# Designing a minibinder against an OmpR family regulator

Target, a DNA-binding response regulator of the OmpR family from Hyphomicrobiales (possibly a single domain): MPNTLQNLNILIVEDEVITAMDVAATVEYAGGTVLGPCNSVQDALDLIEHNTIHAAILDVNLRDGDVWPLLERLRAHGIFVIVYSSAGLPKEMTKRHPGLSFFHKPMPHAVLARALINAF

Starting binder, 66 residues: MSEAEEIFALPAIVREGDPEAERILQRYYELRQRAGGPPKRAEDRREAEALRRRARRRIEERLREQ

Backbone model:
């Protein structure tokens, strides 16, 4: 019986290499499978289309696109989303997505793994 | 946690200002982006293993410097 992230596929969308790989390491150490990390909205959309994804950790500060349509696409597919960002959520996003998991950078990344475990 | 994942120890080392660790981490990240996950092509898997060995050597060197 899994007591960690075993058998879960976790998408990481983050364009800062050190952060991306540290979050990936945290997920891997908890037994999960990391998709990506990827640094673009388009690569994330491609992974969603071709893979089973149970959860995503999503940075809103991507250089190449607007992450909000990606968030809506993930939630429409029933994917549990954590937003991990140095900026606050816009009020409209908070209203549109009540109960959205949000963690403000910086954070011990074990907190993200715990949040993922608790969601499943 | 796998001993084969010495690369996952590198982010902390890079934060301390280690150019060799940074080169290793950057290249591994690029391999992950190409595959959308763990490297799949034989050439990329061989390169990932070489990066793992380099990471192990750098980690061991840092322990001796302490």
């Amino acid at each position: 019986m899994p007591n960690t992230l075993q058998n879960l596929n976790i998408l990481i969308v983050e364009d800062e290499v050190i952060t991306a790989m540290d979050v990936a390491a945290t997920v891997e150490y908890a037994g999960g499978t990391v998709l990506g990390p990827c640094n673009s909205v388009q690569d994330a959309l491609d992974l969603i289309e071709h893979n089973t994804i149970h959860a995503a950790i999503l940075d809103v500060n991507l250089r190449d696109g607007d992450v909000w349509p990606l968030l809506e696409r993930l939630r429409a597919h029933g994917i549990f989303v954590i937003v991990y960002s140095s900026a606050g959520l816009p009020k409209e996003m908070t209203k549109r997505h009540p109960g959205l998991s949000f963690f403000h950078k910086p954070m011990p990344h074990a907190v993200l793994a715990r949040a993922l475990i608790n969601a499943f | 946690m796998s001993e084969a994942e010495e690369i996952f120890a590198l982010p902390a080392i890079v934060r301390e200002g280690d150019p060799e660790a940074e080169r290793i981490l950057q290249r591994y990240y690029e391999l992950r982006q190409r595959a959308g996950g763990p490297p799949k092509r034989a050439e990329d898997r061989r390169e990932a293993e070489a990066l793992r060995r380099r990471a192990r050597r750098r980690i061991e060197e840092r322990l001796r410097e302490q």

The binder's first helix lies against target I18, M21, D22, A24, A25, E28 and Y29. Its second helix covers target V17, A20 and M21 and reaches E14 and the stretch from V34 to N39. Every structure and outcome here is computed, and no binding has been measured.

## Round 1

Q: Binder F8, P11 and R15 touch the target helix spanning I18 to Y29, while R32 hydrogen-bonds to the backbone of target V34 and G36. What does F8→G/P11→N/R15→N/R32→L do?

A: Predicted binding is greatly reduced, and the starting design remains the current lead. No reliable pose emerges. Losing an aromatic ring and both arginines together probably removes too much, but no single substitution can be blamed.

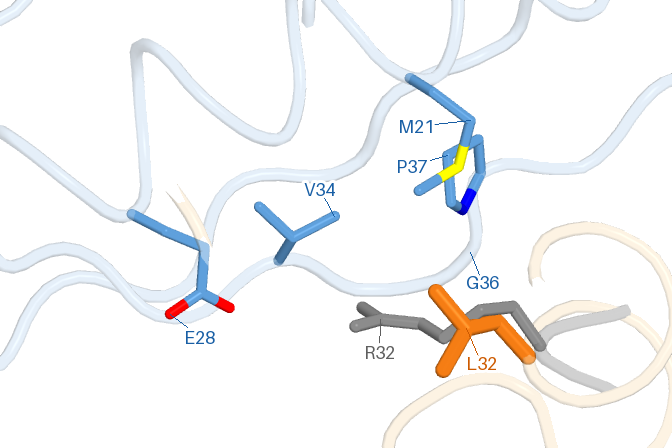
R32→L laid onto the earlier pose near target V34, G36 and P37, with the old side chain gray, the new orange and target residues blue. Only one of the repeated predictions is pictured each time, with dashes for its possible hydrogen bonds; only those that persist from model to model count as bonds in the text.

## Round 2

Q: Binder F8 rests on target M21, A24, A25, E28 and Y29. How does F8→Y fare?

A: It is a much better predicted binder and becomes the current lead. The ring keeps all those contacts except target Y29 and adds a hydrogen bond to E28. The hydroxyl likely suits this boundary between nonpolar and acidic surface.

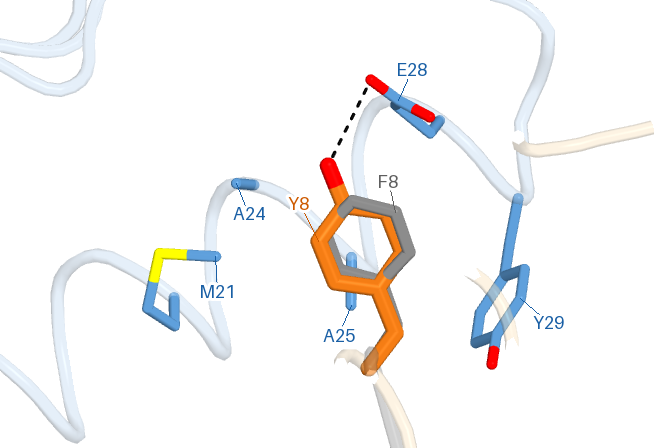
F8→Y beside target M21, A24, A25 and E28.

## Round 3

Q: Binder A4, in the first helix, has no consistent target contact. What follows from A4→P?

A: It underperforms badly in silico and is dropped. Proline only grazes target Y29, while binder Y8 loses target M21 and A24. Its rigid backbone may shift the helix unfavorably in this particular sequence.

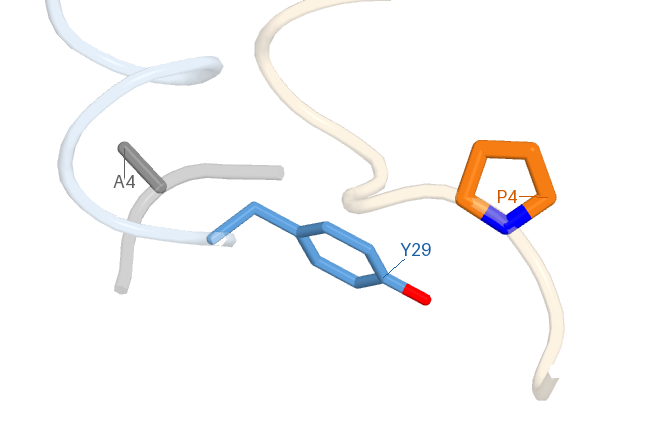
A4→P near target Y29, with the old binder laid onto the new pose.

## Round 4

Q: Binder Y8 lies on target M21, A24 and A25 and hydrogen-bonds to E28. What does Y8→D do?

A: The variant is predicted to bind much worse, so tyrosine stays. Aspartate packs only against target A25 and puts negative charge near E28. Lost coverage and repulsion probably both contribute.

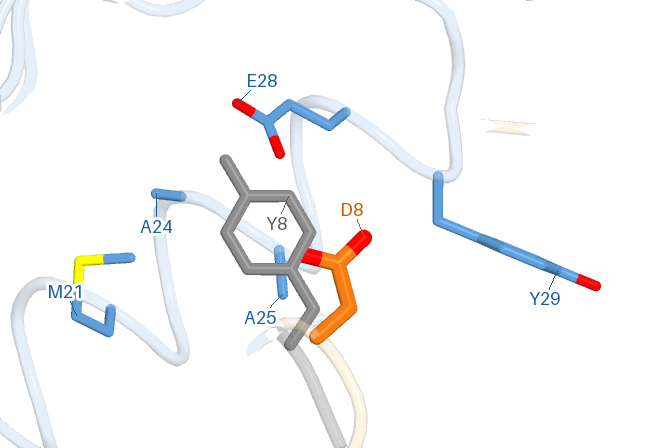
Y8→D beside target M21, A25 and E28.

## Round 5

Q: Binder Y8 spans target M21 to E28 from within the first helix. How does Y8→P fare?

A: Predicted binding is sharply reduced, and the current lead stands. The model finds no dependable pose. Proline removes the aromatic ring and a backbone hydrogen-bond donor, plausibly disturbing both interface and helix.

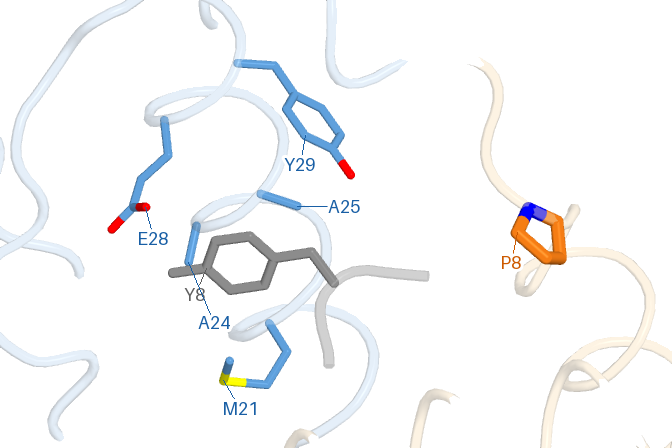
Y8→P laid onto the earlier pose near target M21, A25 and E28.

## Round 6

Q: Binder R32 hydrogen-bonds to the backbone of target V34 and G36 and lies against P37. What follows from R32→S?

A: This is a far poorer predicted binder, so arginine is kept. Serine makes no lasting contact, apparently being too short to reach the target backbone.

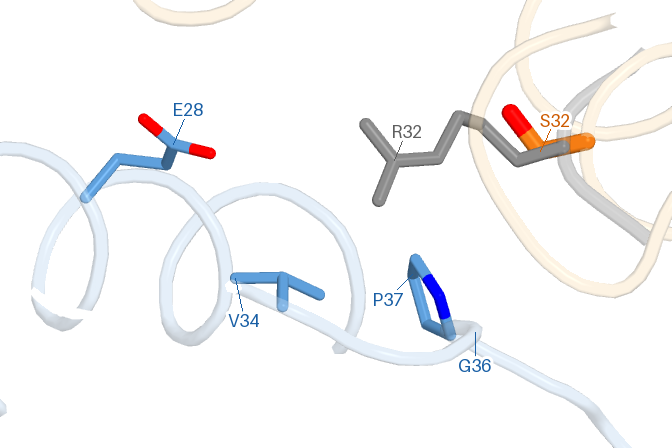
R32→S near target V34, G36 and P37.

## Round 7

Q: Binder Y8 covers target M21, A24 and A25, with its hydroxyl on E28. What does Y8→E do?

A: It underperforms heavily in silico and is set aside. Like aspartate, glutamate packs only on target A25 and brings its charge close to E28. Extra length does not seem to relieve the mismatch.

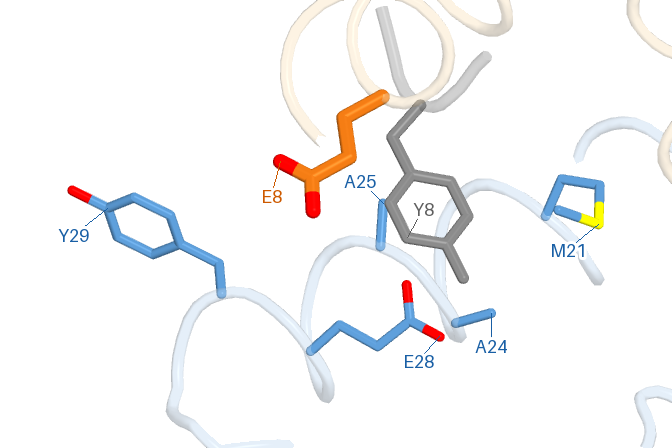
Y8→E beside target M21, A25 and E28.

## Round 8

Q: Binder Y8 combines packing on target M21, A24 and A25 with a hydrogen bond to E28. How does Y8→L fare?

A: Predicted binding is greatly reduced, and Y8 remains. Leucine touches target A25 and E28 but loses M21, A24 and the hydrogen bond. Hydrophobicity alone appears insufficient without the ring's reach.

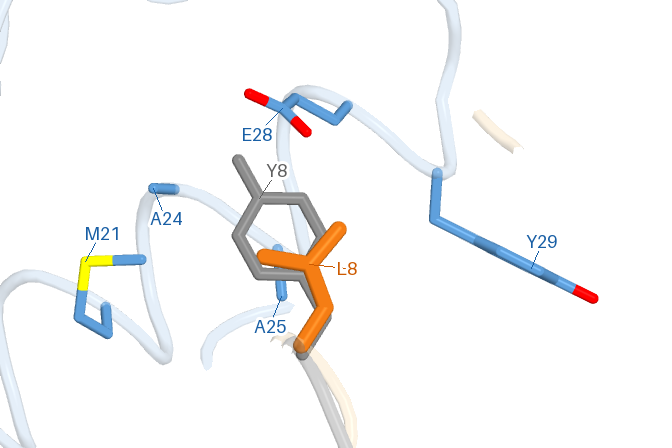
Y8→L beside target M21, A24, A25 and E28.

## Round 9

Q: Binder Y8 hydrogen-bonds to target E28, V14 touches target I18, and binder Y28 touches target M21. Binder Y29 covers target V17, A20, M21 and P37 and hydrogen-bonds to the E14 backbone. What follows from Y8→F/V14→I/Y28→M/Y29→F?

A: The variant is predicted to bind far worse and is discarded. Binder F8 moves to target D22, A25 and T26, binder I14 retains target I18, and binder M28 only brushes target M21. Binder F29 keeps its packing but loses the hydrogen bond. Removing the hydroxyls may matter, though their effects are not isolated here.

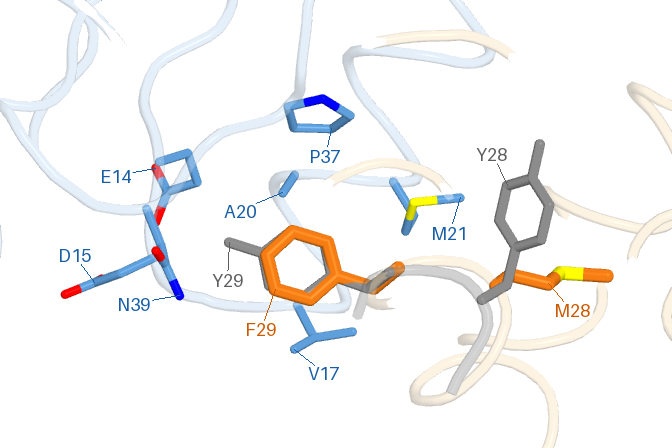
Y29→F and Y28→M near target E14, V17, A20, M21 and P37.

## Round 10

Q: Binder P11 sits against target M21 and D22. What does P11→I do?

A: Predicted binding is improved, making this the current lead. Isoleucine touches the same pair, but neighboring contacts rearrange. Binder A4 gains target A25 and Y29, and binder E5 also reaches that tyrosine. Binder Y8 leaves target M21, A24 and E28, now touching H109 and hydrogen-bonding to T26. Replacing proline probably lets the helix settle differently.

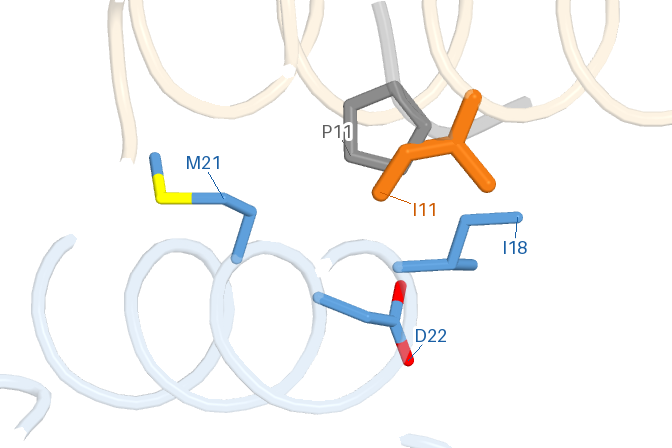
P11→I beside target I18, M21 and D22.

## Round 11

Q: Binder A4 touches target A25 and Y29, I7 touches target M21 and A25, and Q26 grazes target V17. Binder Y29 spans target V17, A20, M21 and P37 and bonds to the E14 backbone. How does A4→L/I7→V/Q26→N/Y29→N fare?

A: It is a much poorer predicted binder, and the current lead holds. Binder L4 and N26 keep their predecessors' contacts, but V7 loses target M21, and binder N29 loses target A20, P37 and the hydrogen bond. The shorter side chains may leave this patch underfilled.

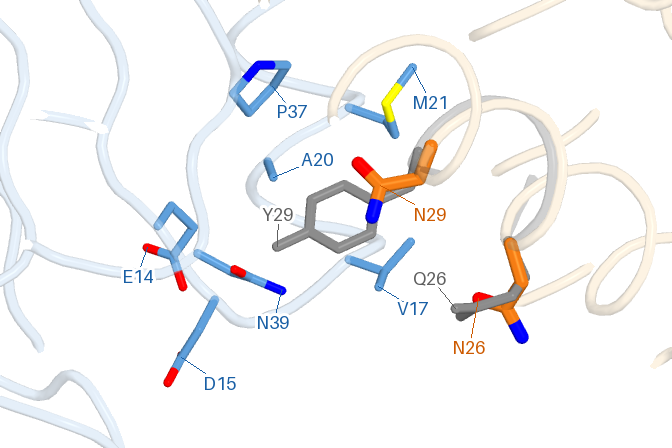
Y29→N and Q26→N near target E14, V17, A20, M21 and P37.

## Round 12

Q: Binder A4 touches target A25 and Y29, and V14 touches target I18. Binder Y8 and Q33 hydrogen-bond to target T26 and N39, respectively. What follows from A4→P/Y8→F/V14→A/Q33→N?

A: The combination outperforms the current lead in silico and replaces it. Binder P4 adds target E28, and F8 packs on target A25, T26 and Y29. Binder N33 keeps target N39 and adds a hydrogen bond to the P37 backbone. Binder A14 hardly reaches target I18, and binder L25 loses target V17, I18 and M21.

Credit cannot be assigned individually. A4→P is costly in round 3, and phenylalanine trails tyrosine in round 2, so the surrounding sequence, now including binder I11, likely changes what fits.

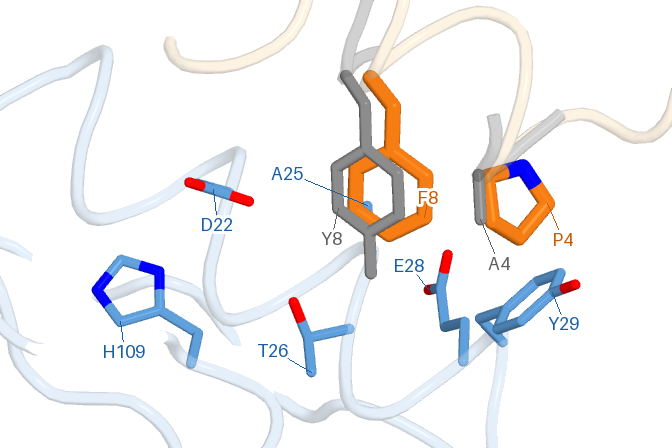
Y8→F and A4→P beside target A25, T26, E28 and Y29.

## Round 13

Q: Binder F8 covers target A25, T26 and Y29, and Q26 grazes target V17. Binder Y29 lies across target V17, A20, M21 and P37, and N33 hydrogen-bonds to target P37 and N39. What does F8→D/Q26→E/Y29→R/N33→G do?

A: Predicted binding is sharply reduced, so none is kept. Binder D8, E26 and G33 only skim the target. Binder R29 hydrogen-bonds to the backbone of target E14 and D15 but loses A20 and M21. Those bonds seemingly cannot offset the missing rings and asparagine.

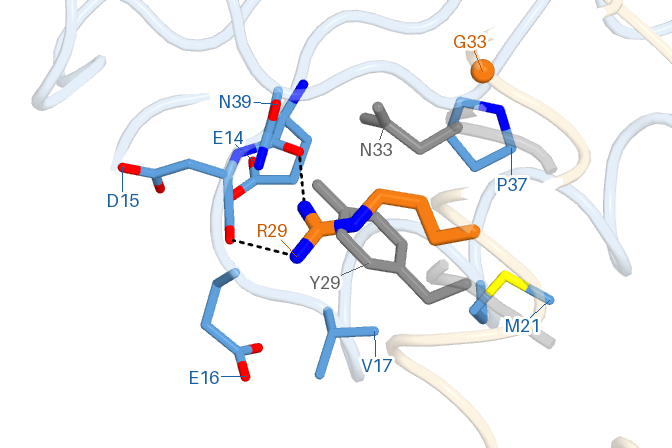
Y29→R and N33→G near target E14, D15, M21, P37 and N39.

## Round 14

Q: Binder E5 rests against target Y29. How does E5→D fare?

A: Predicted binding is essentially unchanged, and the current lead stays. Aspartate only brushes target Y29, suggesting that this contact contributes little.

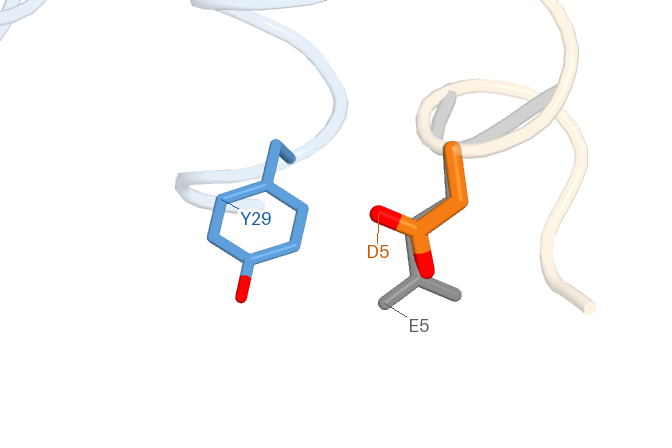
E5→D beside target Y29.

## Round 15

Q: Binder I7, F8 and I11 line the target helix from I18 to Y29. Binder Y29 covers target V17, A20, M21 and P37 and bonds to the E14 backbone. What follows from I7→L/F8→Y/I11→V/Y29→T?

A: The variant is predicted to bind worse and is not adopted. Binder L7 keeps target M21 and A25, Y8 adds target H109 and a bond to the T26 backbone, and V11 trades target I18 for M21. Binder T29 retains only target V17 and M21, and binder N33 loses both hydrogen bonds. Losses along the second helix may outweigh the gains.

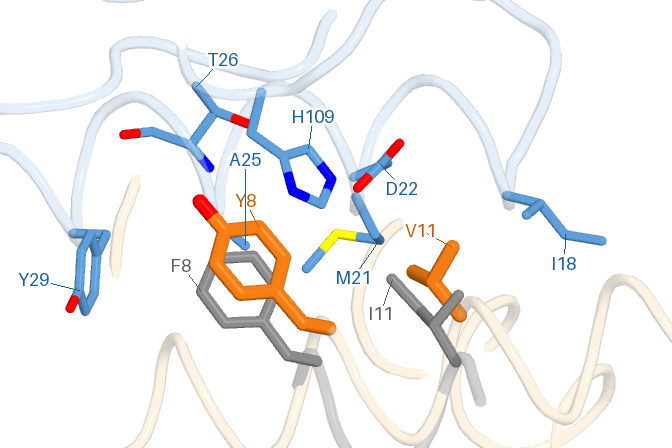
F8→Y and I11→V near target I18, M21, D22, T26 and H109.

## Round 16

Q: Binder E5 contacts only target Y29. What does E5→A do?

A: Predicted binding is about the same, so glutamate remains. Alanine has no persistent target contact, which implies that this side chain is dispensable.

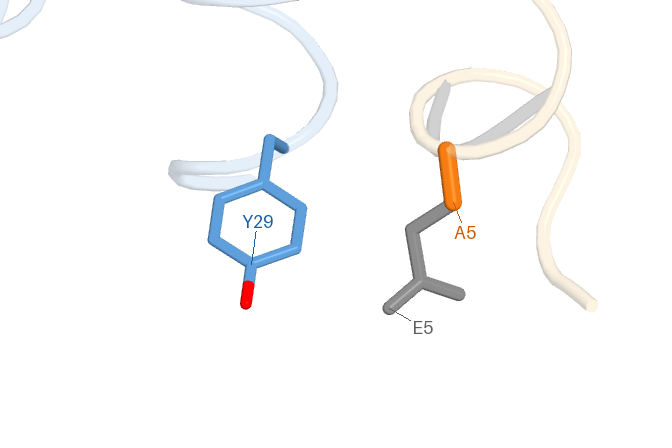
E5→A beside target Y29.

## What this target wants

The best design comes from round 12 and is a far better predicted binder than the start, with a confidently modelled interface. It carries A4→P/P11→I/V14→A/Q33→N, and position 8 has returned to phenylalanine.

Final binder: MSEPEEIFALIAIAREGDPEAERILQRYYELRNRAGGPPKRAEDRREAEALRRRARRRIEERLREQ

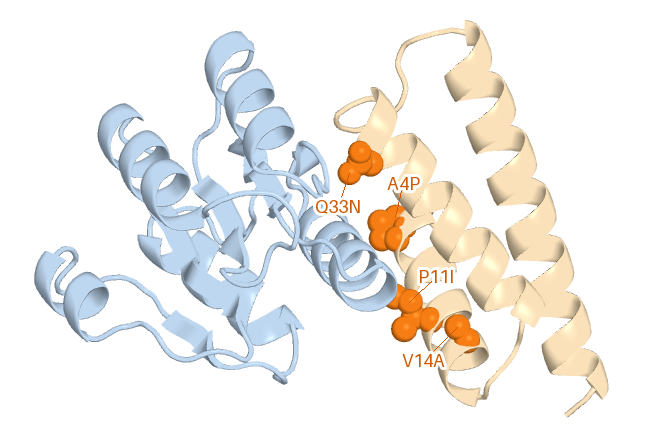
The whole final complex, with the target pale blue, the binder pale orange and side chains that differ from the start as orange spheres.

On the binder's first helix, the predictions favor an aromatic ring at position 8 over target A25, with tyrosine or phenylalanine depending on context. They favor isoleucine over proline at position 11, alongside binder I7 on target M21 and A25. Acids, leucine and proline at position 8 are best avoided. Position 5 is tolerant, while proline at position 4 fares well only alongside other substitutions.

On the second helix, the predictions favor keeping binder Y29, which covers target V17, A20, M21 and P37 and hydrogen-bonds to the E14 backbone. Every variant replacing it fares worse, although each carries other substitutions too. Binder position 32 appears to need arginine's reach, ending on target P37 with a salt bridge to target E28, so shortening it is best avoided. A side-chain amide at binder position 33 maintains the hydrogen bond to target N39.